# A Helical Minibinder for UPF0178 Protein RBAM_023530

The starting design is a 63-residue minibinder that lays two helices against loops of the UPF0178 protein RBAM_023530 from Bacillus velezensis. All structures and binding changes here are computed, not measured in a laboratory.

Target sequence: MEGWRISLLNEKEKTIFVDADACPVKEEIMLIASQVSVRVIFVASFEHYQLSRSKDENWVYVDPHKEAADLYIANHVRSGDVVVTQDIGLASLLLNRNIAVLSERGRSYTEDTIDFALMSRHMSGKMRRSGIHSKGPKKLNKEDRNRFVTLLKKILSNDEGISNQNIE

Starting binder: SNLTKAQRDAIVRILLPEAKKTNKEIKAIEASPDGKSPANQAEIARLKTIRAGMYALIEELDQ

On the binder's first helix, Val12 and Arg13 meet target Leu51, Leu16 meets target Tyr49, and Lys20, Asn23 and Lys27 make polar contacts with target Glu47. The second helix covers target Phe46, Tyr49 and Pro64, with binder Asp62 in a loop just beyond it. Each mutant is built from and compared with the reference, the best design so far.

## The second helix and adjoining loop

The first mutant changes alanine 39 to glutamate and glutamate 59 to leucine. Ala39 has no lasting target contact, while Glu59 lies against target Phe46. The calculation favors the pair, and both edits are kept. Glu39 stays out of contact and Leu59 still meets Phe46. A nonpolar side chain plausibly suits that ring better than a carboxylate, though the edits are not tested separately.

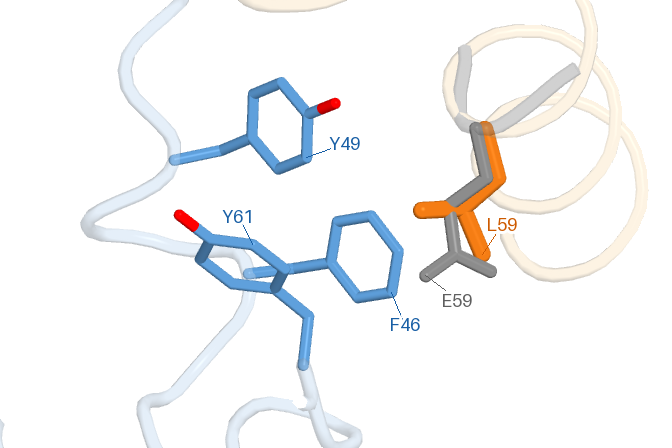
Glutamate 59 to leucine near target Phe46, Tyr49 and Tyr61, with the old side chain gray, the new one orange and target residues blue. These views use one predicted model apiece and draw its polar contacts as dashes; the text counts only contacts that most of the models share.

Next comes aspartate 62 to asparagine. Asp62 hydrogen-bonds to target Tyr49, touches target Leu51 and forms a salt bridge with target Arg53. The mutant ranks lower and is dropped. It cannot be placed reliably on the target. Asparagine is similar in size but neutral, so the charge probably matters.

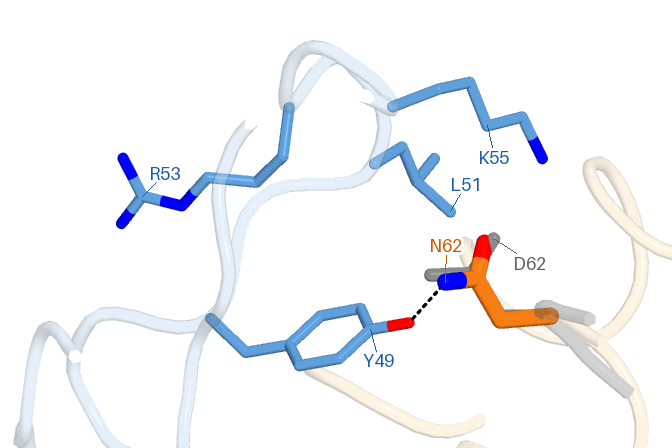
Aspartate 62 to asparagine, with target Tyr49, Leu51, Arg53 and Lys55.

Changing arginine 51 to lysine replaces a side chain resting on target Pro64. Predicted affinity rises, making this the reference. Lys51 forms a salt bridge with target Asp63, which seems to outweigh the loss of Pro64 packing here and at binder Asn23.

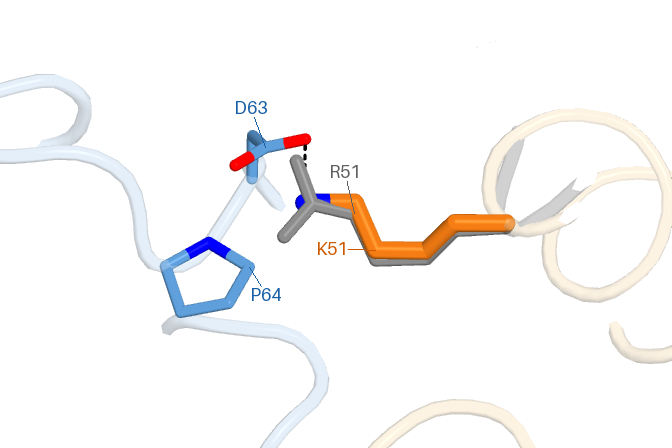
Arginine 51 to lysine, with target Asp63 and Pro64.

## The two-helix face and its periphery

One mutant combines valine 12 to isoleucine, alanine 19 to serine and alanine 52 to tyrosine. Of the old residues, only Val12 has a steady partner, target Leu51. Computed binding is essentially unchanged, and the reference stands. Ile12 keeps that contact and Tyr52 reaches target Asp63, but binder Asp9 and Asp62 leave target Leu51. Gains and losses may cancel.

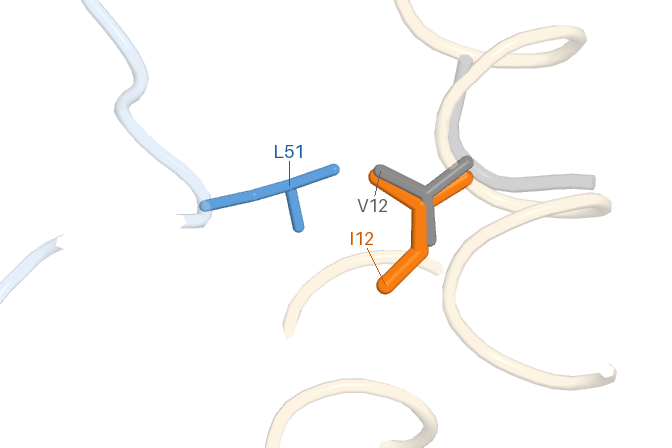
Valine 12 to isoleucine, with target Leu51.

Another changes arginine 8 to lysine, alanine 19 to serine, asparagine 23 to serine and lysine 51 to leucine. Arg8 and Ala19 lack steady contacts, Asn23 only grazes target Glu47, Asp63 and Pro64, and Lys51 pairs with Asp63. This mutant ranks slightly higher, and all four edits carry forward. Ser23 hydrogen-bonds to target Glu47 and His65, while binder Leu51 and Ile26 settle against His65. These contacts may just repay the lost Asp63 salt bridge and reduced packing around target Leu51.

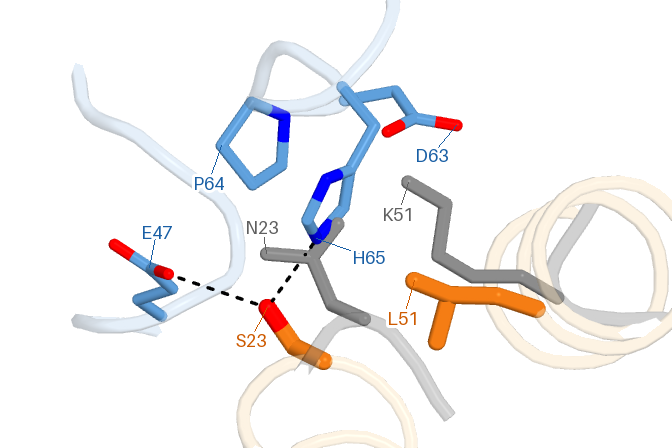
Asparagine 23 to serine and lysine 51 to leucine, with target Glu47, Asp63, Pro64 and His65.

The next edits are asparagine 2 to phenylalanine, glutamine 7 to glutamate, threonine 22 to isoleucine and lysine 36 to aspartate. None of these positions steadily touches the target. The mutant ranks about level and is set aside. The new side chains also find no partner, which probably explains the result.

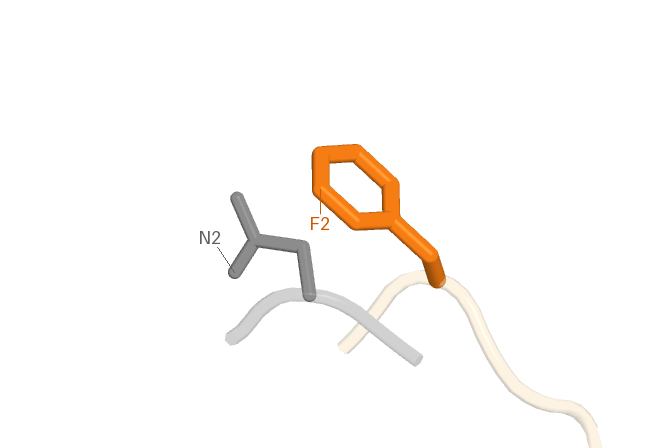
Asparagine 2 to phenylalanine, with no target residue near enough to draw.

## Around target Glu47, Pro64 and His65

Lysine 27 to arginine is paired with alanine 52 to tyrosine. Lys27 forms a salt bridge with target Glu47 and leans on target His65, while Ala52 brushes target Asp63 and Lys66. Computed binding goes down, so neither edit is kept. Arg27 retains the bridge but loses His65, and Tyr52 hydrogen-bonds to Asp63 and contacts Lys66. The lost histidine contact may contribute, as may repulsion between binder Lys5 and target Lys55, but neither edit can be singled out.

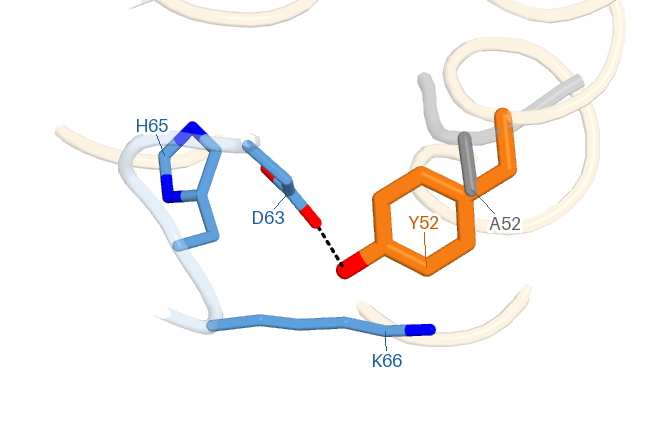
Alanine 52 to tyrosine, with target Asp63, His65 and Lys66.

The binder edit leucine 51 to serine alters another neighbor of target His65. The calculation disfavors it, and leucine stays. Ser51 hardly reaches the ring, suggesting that this position needs enough length to engage the target loop, as lysine and leucine do.

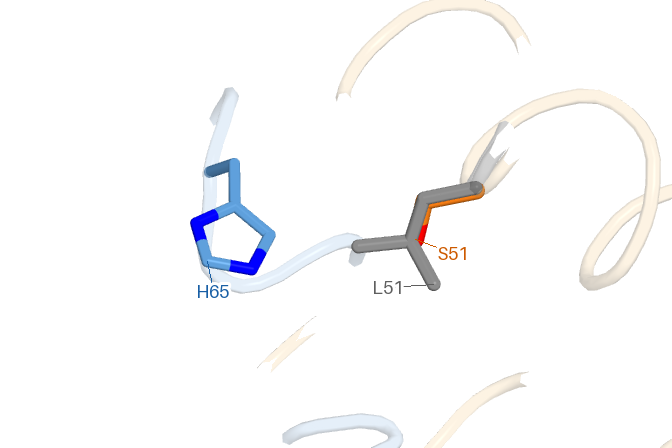
Binder leucine 51 to serine, with target His65.

Tyrosine 55 to phenylalanine removes the hydroxyl from a ring lying against target Phe46, Asp63 and Pro64. The mutant is predicted to bind worse, so tyrosine is retained. Phe55 touches the same residues, and the contacts do not explain the difference.

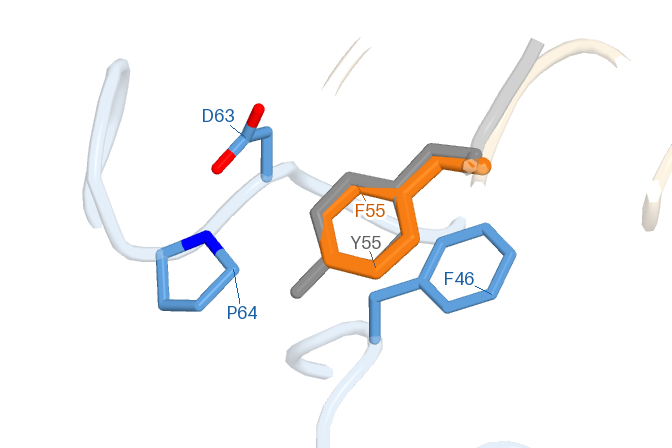
Tyrosine 55 to phenylalanine, with target Phe46, Asp63 and Pro64.

The next mutant changes proline 17 to lysine, threonine 22 to isoleucine and lysine 27 to tyrosine. Of these, only Lys27 engages the target, at Glu47 and His65. Computed binding goes up, and the reference takes all three edits. Tyr27 hydrogen-bonds to Glu47 and, unlike arginine, preserves the His65 contact. Lys17 and Ile22 make no steady contact, but replacing proline may stabilize the helix, so the credit remains uncertain.

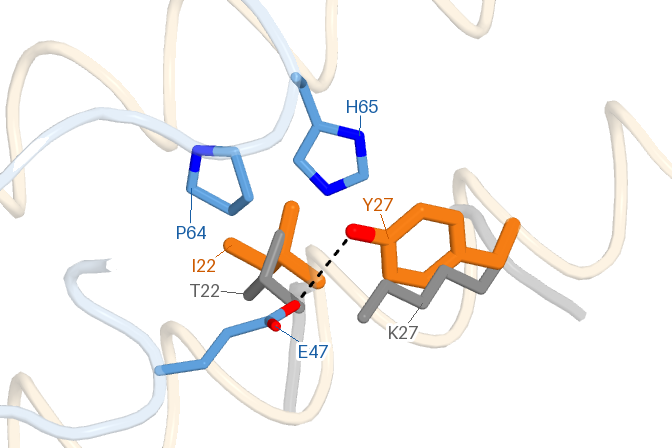
Lysine 27 to tyrosine and threonine 22 to isoleucine, with target Glu47, Pro64 and His65.

## Across the site, from target Leu51 to Lys66

Valine 12 to tyrosine, serine 23 to tyrosine and alanine 52 to asparagine are tried together. Val12 touches target Leu51, Ser23 bonds to target Glu47 and His65, and Ala52 skims target Asp63 and Lys66. Predicted affinity falls sharply, and the edits are discarded. No dependable binding arrangement emerges, perhaps because large rings crowd sites that held small residues.

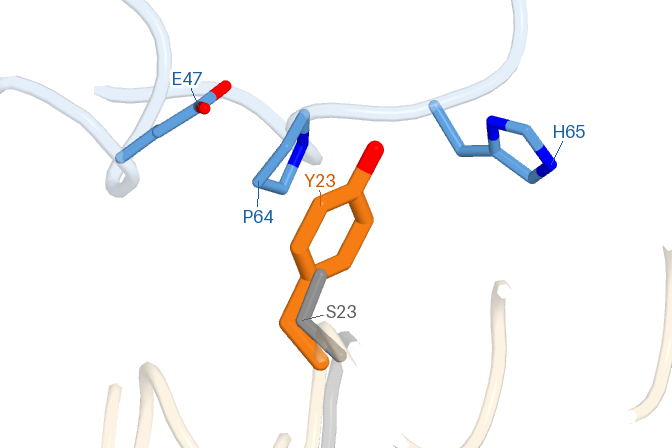
Serine 23 to tyrosine, with target Glu47, Pro64 and His65.

Another combination is leucine 16 to methionine, tyrosine 55 to leucine and aspartate 62 to leucine. On the target, Leu16 meets Tyr49; Tyr55 covers Phe46, Asp63 and Pro64; and Asp62 holds Tyr49, Leu51 and Arg53. The mutant ranks far lower and is not kept. Its placement is uncertain. Losing the Asp62 charge is a likely contributor, given the asparagine result.

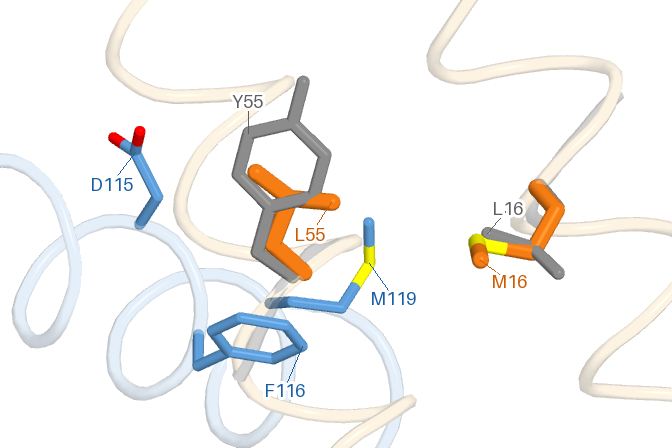
Tyrosine 55 to leucine and leucine 16 to methionine, with the old binder overlaid on the new pose near target Asp115, Phe116 and Met119.

Serine 23 to glutamine, alanine 52 to tyrosine and tyrosine 55 to glutamine follow. Between them, the old residues touch target Phe46, Glu47 and the stretch from Asp63 to Lys66. The calculation strongly disfavors this mutant, leaving the reference unchanged. Its contacts cannot be trusted, but glutamine may be too long at position 23 and a poor substitute for the ring at 55.

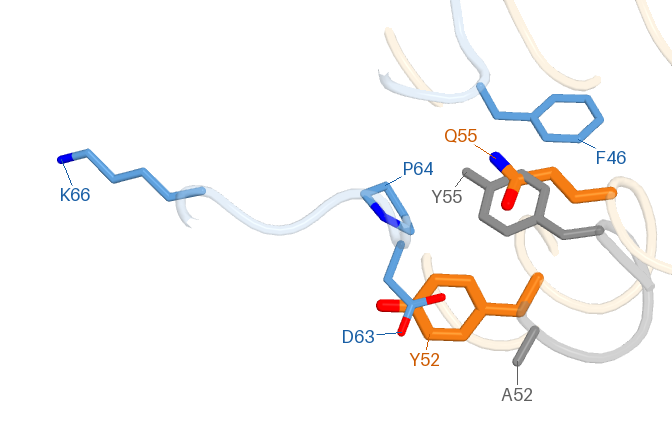
Tyrosine 55 to glutamine and alanine 52 to tyrosine, with target Phe46, Asp63, Pro64 and Lys66.

Valine 12 to tryptophan, made alone, changes a partner of target Leu51. This mutant is predicted to bind far worse and is rejected. It finds no convincing position on the target. Since the isoleucine mutant is tolerated and the one carrying tyrosine here is not, the site probably lacks room for a bulky ring.

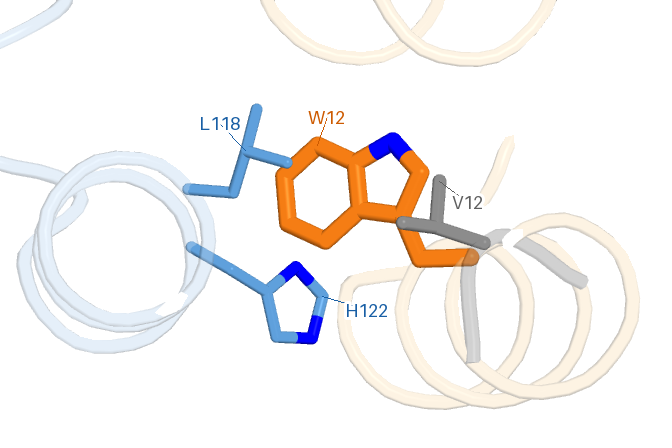
Valine 12 to tryptophan, with the old binder overlaid on the new pose near target Leu118 and His122.

## The interface as a whole

The best design is the reference that introduces Tyr27. It also carries Lys8, Lys17, Ser19, Ile22, Ser23, Glu39, Leu51 and Leu59. It ranks far above the start, and its predicted interface is moderately confident.

Final binder: SNLTKAQKDAIVRILLKESKKISKEIYAIEASPDGKSPENQAEIARLKTILAGMYALILELDQ

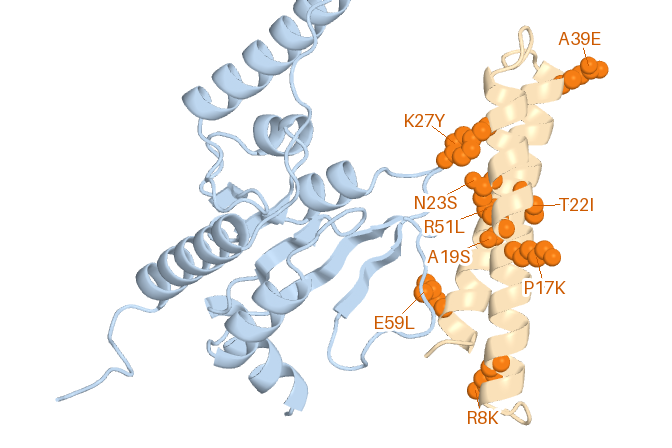
The final complex, with the target pale blue, the binder pale orange and side chains that differ from the start as orange spheres.

The predictions favor a binder with aspartate at 62 facing target Tyr49 and Arg53, tyrosine at 55 over target Phe46 and Pro64, and a modest aliphatic residue at 12 beside target Leu51. Binder position 51 does best with a side chain that reaches target Asp63 or His65. Combined edits give less direct support for leucine at 59 against target Phe46, and for serine at 23 and tyrosine at 27, each spanning target Glu47 and His65. The calculations argue against neutralizing position 62, shrinking 51 to serine, placing a large ring at 12 or replacing Tyr55, and less certainly against enlarging Ser23.